Q: The target is small ribosomal subunit protein bS6 from an unclassified Zixibacteria bacterium.

Target sequence: MRTYELTFILNPNLDEETVSAEIKKIEDQIKSLNGKVLEIQPLGLRSLTYEIKKHRQGNYITIYYEAEPGVSTQIENTMKLNESILRFLTIVLRPSEYTRKEKEEKETPQPESSE

Starting nanobody, numbered sequentially: QVQLVESGGGLVQAGGSLRLSCAASGRTSSIYTMGWFRQAQGKEREFVATIATLAGSTYYTNSVKGRFTISRDDATNTVYLQMNSLKPEDTAIYYCAASRTMNIRRIRLRSFYDYWGQGTQVTVSS

The two are predicted to dock like this:
């Protein structure tokens, strides 16, 4: 089992329902290959450093998941055939790298609901 | 832009059952996680159960495992909490909560959830 950070960029013109369906397809594929989704971060529309397929913006989503080696290649192969996906990148994380990111998020605490 | 409405609370004798419902409305297509918290009088709001909307995985606090079941209707963005073998200790205001993100390590935390219902009272008499 390895931890993966998958970031992908969707066509900016997709509606919310279509975006959710695309995310669900990837989640379902990860689960069908005995992977486990840890986190889904819809990061929103962002400007692209350069134009991709005639778009200057993209809808960024990051998914963290655990899976056996080889699963990420299968996920990426499916994504290559998906016209809604402008770009994607998978990074293999060491466990400490994912844990460190979680600590950084907790270090900006909101006040607890104490009234 | 998401509204959560709980229903199904009430008074029940110990050993009885209740089914809570939480209907989500508004921009619901990107709600990934929905769950239930409860607050007994004089206590902090605590985690009860949650379901990751896209993954369908369920998580429970230990004191309700085997007695409570969370489920979801994907077509209506409605989450249910079936509460069986109720005890007086289950008496509380039950709140529905929802998040536009999924994080398996944070789903038990109140701060993870962006949207909250107004709550429904569950009272279990002995």
């Amino acid at each position: 089992m390895r931890t993966y950070e998958l970031t992908f960029i969707l066509n900016p013109n997709l509606d919310e329902e279509t975006v959710s369906a695309e995310i669900k397809k990837i989640e379902d594929q990860i689960k069908s290959l005995n992977g486990k989704v840890l986190e889904i971060q819809p990061l929103g529309l962002r400007s692209l450093t350069y134009e991709i397929k005639k778009h200057r913006q993209g809808n960024y989503i990051t998914i963290y998941y655990e899976a056996e080696p080889g699963v990420s290649t299968q996920i990426e192969n499916t994504m290559k055939l998906n016209e809604s996906i402008l770009r994607f990148l998978t990074i293999v994380l060491r466990p400490s790298e994912y844990t460190r990111k979680e600590k950084e998020e907790k270090e900006t605490p909101q006040p607890e609901s104490s009234e | 832009q998401v509204q959560l409405v709980e229903s199904g609370g009430g008074l029940v004798q110990a050993g009885g059952s209740l089914r809570l419902s939480c209907a989500a409305s508004g921009r619901t297509s990107s709600i990934y996680t929905m769950g239930w918290f409860r607050q007994a009088q004089g206590k902090e709001r605590e985690f009860v159960a949650t379901i990751a909307t896209l993954a369908g995985s369920t998580y429970y606090t230990n004191s309700v495992k085997g007695r409570f079941t969370i489920s979801r209707d994907d077509a209506t963005n409605t989450v249910y909490l079936q509460m069986n073998s109720l005890k007086p200790e289950d008496t509380a205001i039950y709140y529905c909560a929802a998040s536009r993100t999924m994080n398996i390590r944070r789903i038990r935390l109140r701060s993870f959830y962006d949207y909250w219902g107004q709550g429904t009272q569950v009272t279990v008499s002995s």

A: All structures here, and all verdicts on whether binding rises, falls or holds, are computed rather than measured.

Q: The first mutant is L54Y/I104Y/R110I. L54 in CDR2 rests against target I23, I104 in CDR3 touches target L38 and hydrogen-bonds to it through the backbone, and R110 has no steady partner. Is it affinity-enhancing, affinity-reducing or neutral?

A: Strongly affinity-reducing, by prediction. No reliable binding mode emerges. Two bulky tyrosines may crowd places that suit leucine and isoleucine.

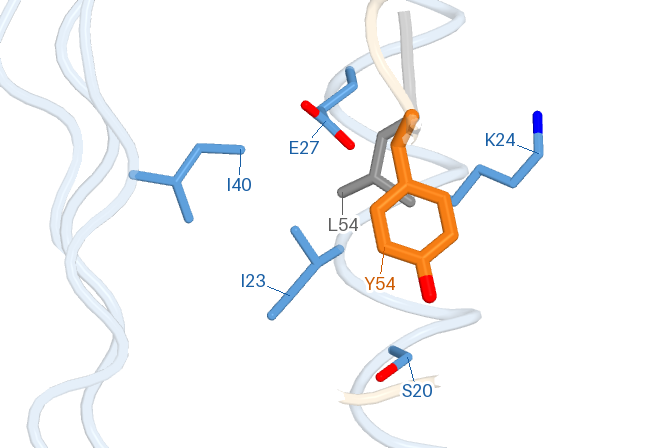
L54Y near target I23, K24 and E27, with old side chains gray, new ones orange and target residues blue. Each close-up shows one of several predicted models, with close polar atoms joined by dashes; the description keeps to bonds found in a majority of the models.

Q: How is binding affected by T33V/L54I/I104L? It changes the same two contacts, plus T33 in CDR1, which has none.

A: Very negatively, in the model, which cannot place the binder with confidence. The swaps preserve size, so branching may matter, though T33V could also be responsible.

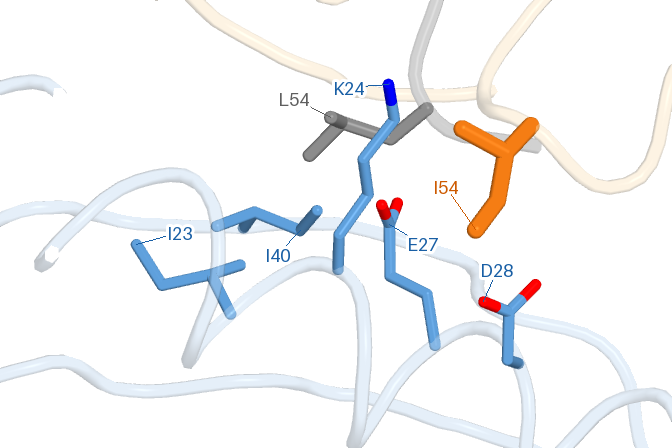
L54I near target I23, K24 and E27.

Q: In CDR3, T101 grazes target I40 and P42, R105 lies against target Y98 and salt-bridges to E102, and R106 brushes target E105. Should I worry about T101M/R105K/R106G?

A: Yes, binding is predicted to worsen sharply, and the docking becomes uncertain. Lysine keeps the charge but lacks arginine's flat tip, and glycine may loosen the loop.

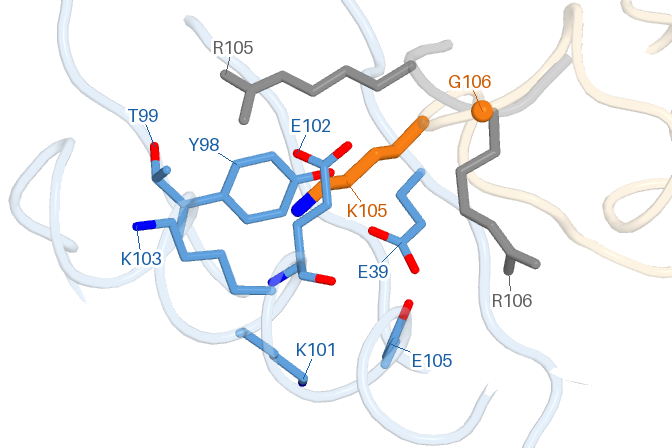
R105K and R106G overlaid on the earlier pose, near target Y98, E102 and E105.

Q: Does R27H/M102E/N103V make a better or worse binder? R27 in CDR1 salt-bridges to target E16. M102 touches target L38 and I40, pairing backbones with I40, and N103 hydrogen-bonds to target E39.

A: A much worse one is expected, with no dependable placement. Glutamate probably fits poorly among hydrophobic residues beside the acidic E39, and histidine is a weak substitute in a salt bridge.

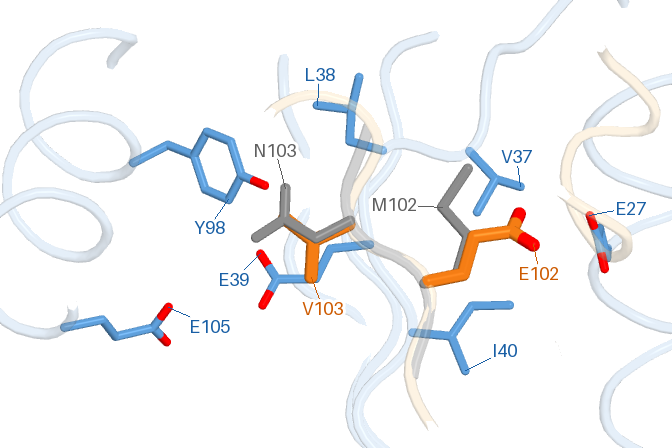
M102E and N103V overlaid on the earlier pose, near target L38, E39 and I40.

Q: How would you classify Y32R/N103A/R110N? Y32 in CDR1 sits against target I23 and P42, N103 bonds to target E39, and R110 is unpartnered.

A: As markedly affinity-reducing in the prediction, which finds no convincing complex. Replacing a ring with a charge on that nonpolar patch is a plausible cause.

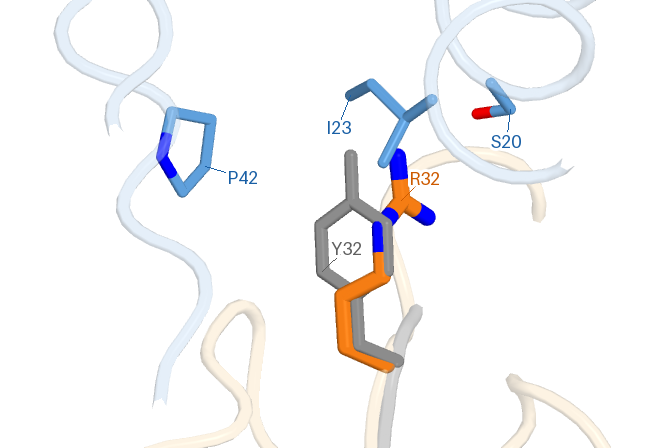
Y32R overlaid on the earlier pose, near target S20, I23 and P42.

Q: What does Y32M/A55L/R100K do to binding? Besides Y32, it changes A55, whose backbone hydrogen-bonds to target E27 and K31, and R100, which skims target P42.

A: The predicted effect is negative, and the binder's position is uncertain. Methionine may cover the patch less well than a ring, or leucine may be too large at 55.

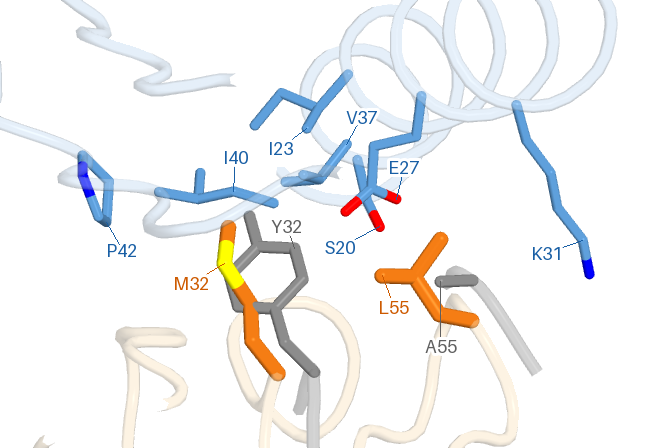
Y32M and A55L near target I23, E27, K31 and P42.

Q: Is S29A/R100K/N103S cause for concern? S29 touches target E16 and E17, with a backbone hydrogen bond to S20. R100 skims target P42, and N103 bonds to target E39.

A: No, it is predicted to enhance binding and becomes the working design. A29 and K100 keep the old contacts, while S103 touches E39 without the hydrogen bond. R105 gains target K101 and R106 settles against target E105, though A55 loses its bond to E27. Smaller side chains may let CDR3 seat better, but no edit is isolated.

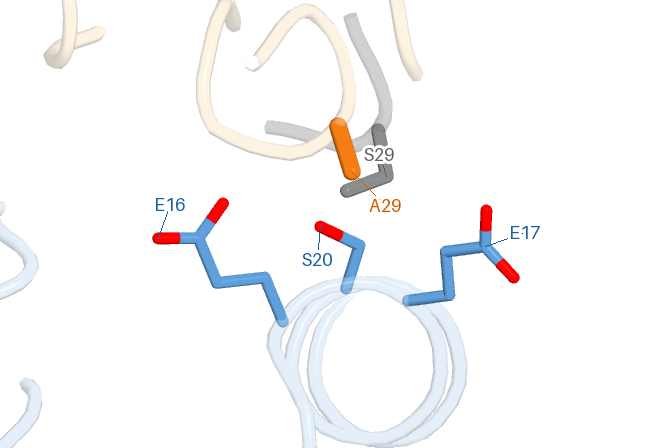
S29A beside target E16, E17 and S20.

Q: Is T101A/R110P/S111D better or worse? In the working design T101 touches target P42, R110 grazes target Q110, and S111 has no steady contact.

A: Far better, as modelled, and all three edits carry forward. A101 only skims target I40 and P42, and neither P110 nor D111 holds the target. The binder repositions: Y32 gains target S20 and L54 gains target K24, while the A29 backbone bond and the recent R105 and R106 contacts drop away. The contacts don't explain so large a gain; proline may help set the loop's shape.

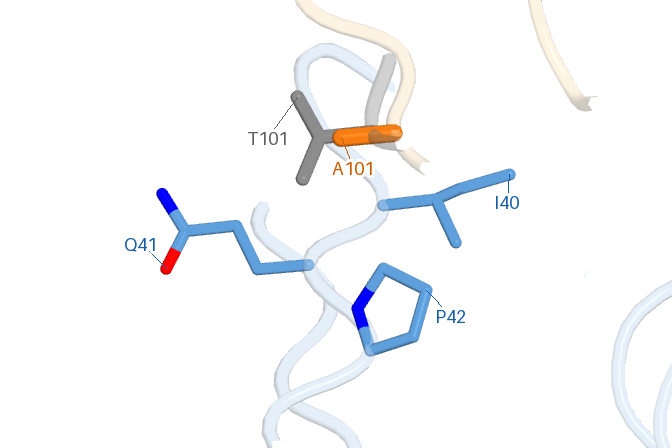
T101A beside target I40, Q41 and P42.

Q: Classify L54D/A55R/L109E. L54 now lies against target I23 and K24, A55 lightly meets target E27 and K31, and L109 has no partner.

A: Strongly affinity-reducing, by prediction. D54 salt-bridges to K31 and makes a backbone bond to E27, but R55 finds no steady contact. The binder moves, and Y32 trades target S20 and P42 for I40. The new polar bonds apparently cannot repay the lost hydrophobic fit.

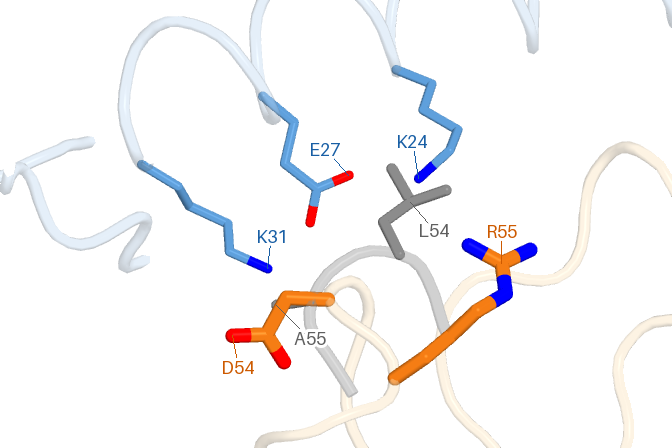
L54D and A55R near target K24, E27 and K31, with the old binder overlaid on the new pose.

Q: How is binding affected by L54Y/I104Q/L109I? L54 has those same contacts, I104 pairs with target L38, and L109 is free.

A: Very negatively, according to the model. Q104 keeps the L38 contact and backbone bond, but Y54 leaves I23 for target K24, E27 and K31, and Y32 loses S20 and P42. The larger ring may push the binder out of place.

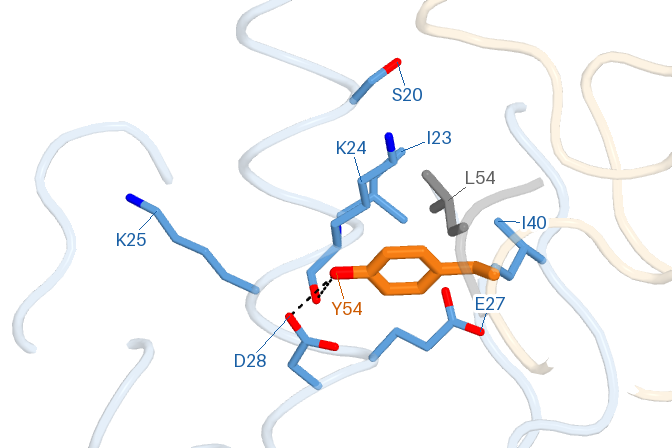
L54Y near target I23, K24 and E27.

Q: Should I worry about A55S alone? The alanine only brushes target E27 and K31.

A: No, binding is expected to improve, and S55 joins the working design. The contacts stay just as light, so they don't explain the gain. A small hydroxyl may suit these charged surroundings.

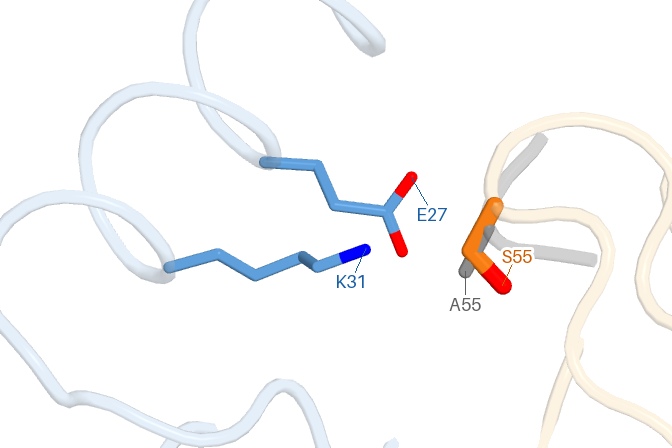
A55S beside target E27 and K31.

Q: Does R27N/S30N/Y32F give a better or worse binder? R27 salt-bridges to target E16, which S30 grazes. Y32 touches target S20, I23 and P42 and now hydrogen-bonds to S20.

A: A worse one, in the prediction. The binder moves, N27 offers E16 only a neutral hydrogen bond, and N30 leans on E16. F32 keeps I23 and P42 but loses S20, suggesting that the hydroxyl, the arginine's charge or both matter.

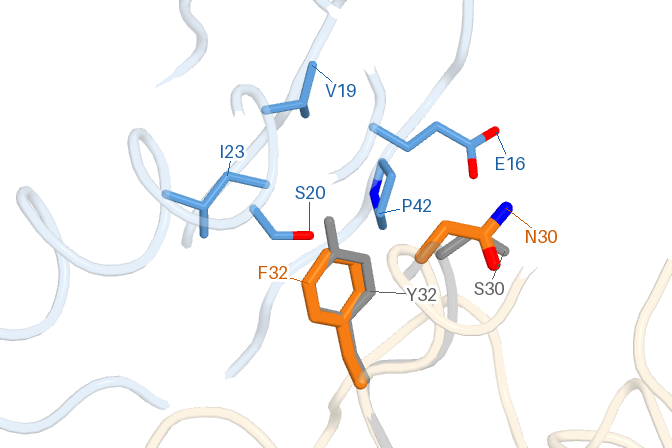
Y32F and S30N near target E16, S20, I23 and P42.

Q: How would you classify R27Y/S55G/R105K? R27 pairs with target E16, S55 skims target E27 and K31, and R105 engages target Y98 and E102.

A: As heavily affinity-reducing, computationally. Y27 touches E16 without a salt bridge, G55 remains peripheral, and K105 keeps its bridge to E102 but loses Y98. R106 gains a bridge to target E39, which seemingly cannot make up for the two replaced arginines.

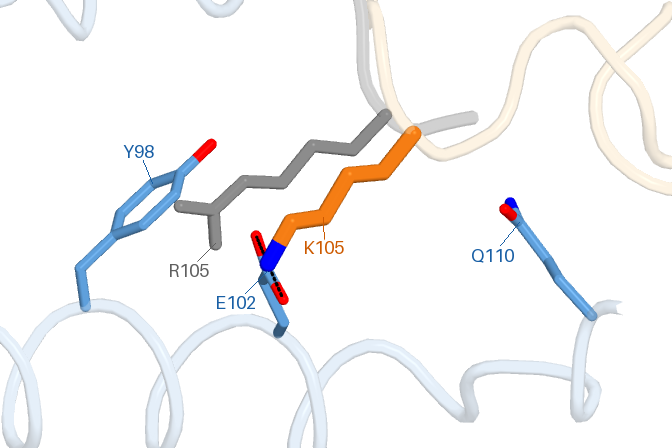
R105K near target Y98, E102 and Q110.

Q: What happens to binding with S55I/S103W/R105T? S55 skims target E27 and K31, S103 touches target E39, and R105 holds target Y98 and E102.

A: It is predicted to fall steeply, with no trustworthy docking. Threonine cannot form the salt bridge, and the other edits add bulk where serine seems to fit.

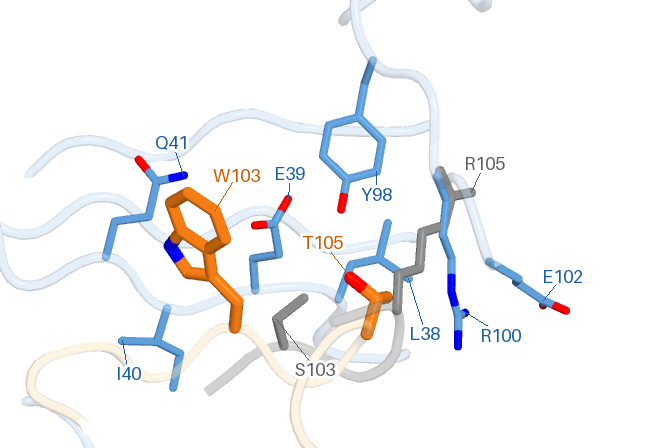
R105T and S103W near target E39, Y98 and E102.

Q: I107 in CDR3 has no steady target contact. Is I107P anything to worry about?

A: Yes, modelled binding is much worse. P107 makes no steady contact either, but the binder moves: R27 loses its bridge to target E16, L54 loses target K24, and R105 loses target Y98. Proline probably distorts the loop or removes support that isoleucine gave it.

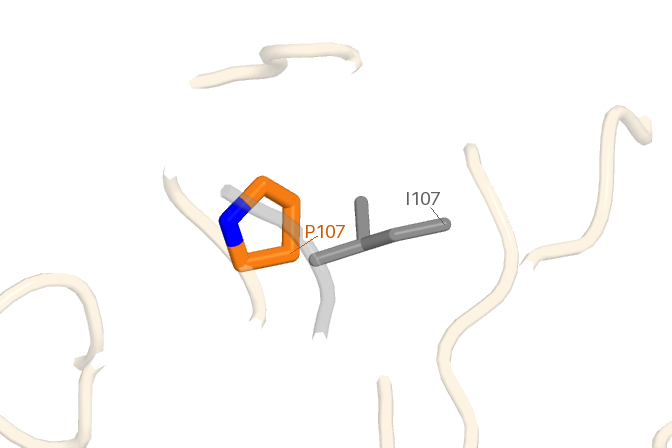
I107P, with no target residue close enough to be drawn.

Q: Better or worse with A29L/R106A/D111E? A29 touches target E16 and E17 and again has its backbone bond to S20. R106 touches target E105, and D111 is unpartnered.

A: Much worse, by prediction, and the complex is poorly defined. Leucine may not fit so near the target helix, and alanine removes a positive charge beside a glutamate.

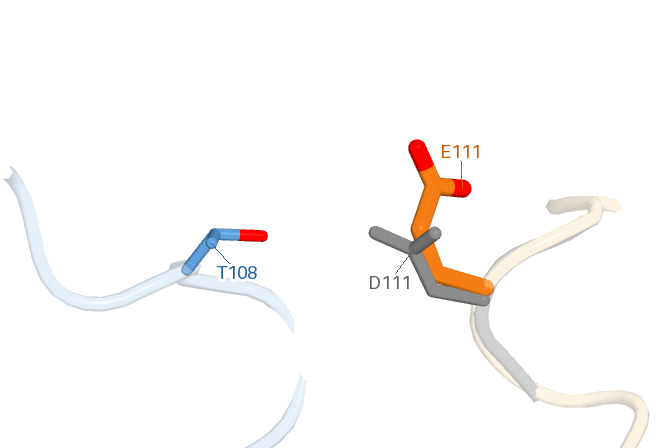
D111E overlaid on the earlier pose, near target T108.

Q: Classify S55H/S103T/D111S. S55 brushes target E27 and K31, S103 touches target E39, and D111 has no steady contact.

A: Predicted to be strongly affinity-reducing. H55 touches target K24 and hydrogen-bonds to E27 and D28, T103 keeps E39, and S111 stays free. But the binder shifts, with L54 losing target I23 and K24 and M102 losing E39. Histidine may win its bonds at its neighbor's expense.

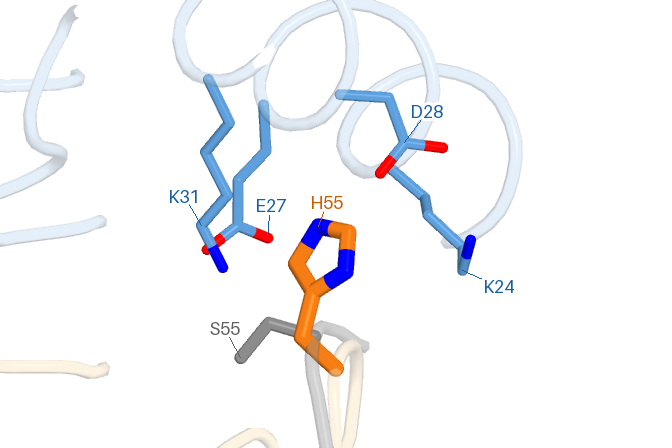
S55H near target K24, E27, D28 and K31.

Q: Which design is best overall?

A: The one carrying S29A/A55S/R100K/T101A/S103 in place of N103/R110P/S111D. It has a confidently modelled interface and is predicted to bind far better than the start.

Final sequence: QVQLVESGGGLVQAGGSLRLSCAASGRTASIYTMGWFRQAQGKEREFVATIATLSGSTYYTNSVKGRFTISRDDATNTVYLQMNSLKPEDTAIYYCAASKAMSIRRIRLPDFYDYWGQGTQVTVSS

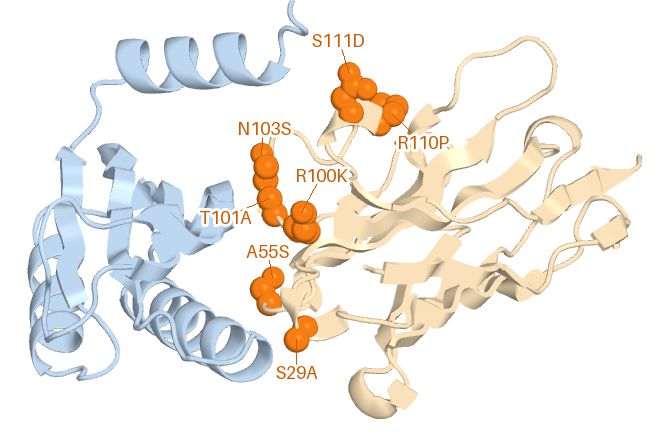
The final complex, with the target pale blue, the binder pale orange and side chains that differ from the start as orange spheres.

Q: What does this target want from a binder?

A: The predictions favor backbone pairing of binder M102 and I104 with target I40 and L38, with hydrophobic side chains at both positions. Around target I23, they favor leucine at 54 and tyrosine at 32, whose hydroxyl reaches target S20. Arginines at 27, 105 and 106 suit target E16, E102 and E105, with R105 also resting on Y98. Small residues do best at 29, 55, 101 and 103, and P110 and D111 accompany the largest gain.

They disfavor bulk at those small positions, proline at 107, and trading the hydrophobic contact at 54 for extra polar bonds. Only A55S and I107P appear alone, so the other preferences are inferred from combined edits.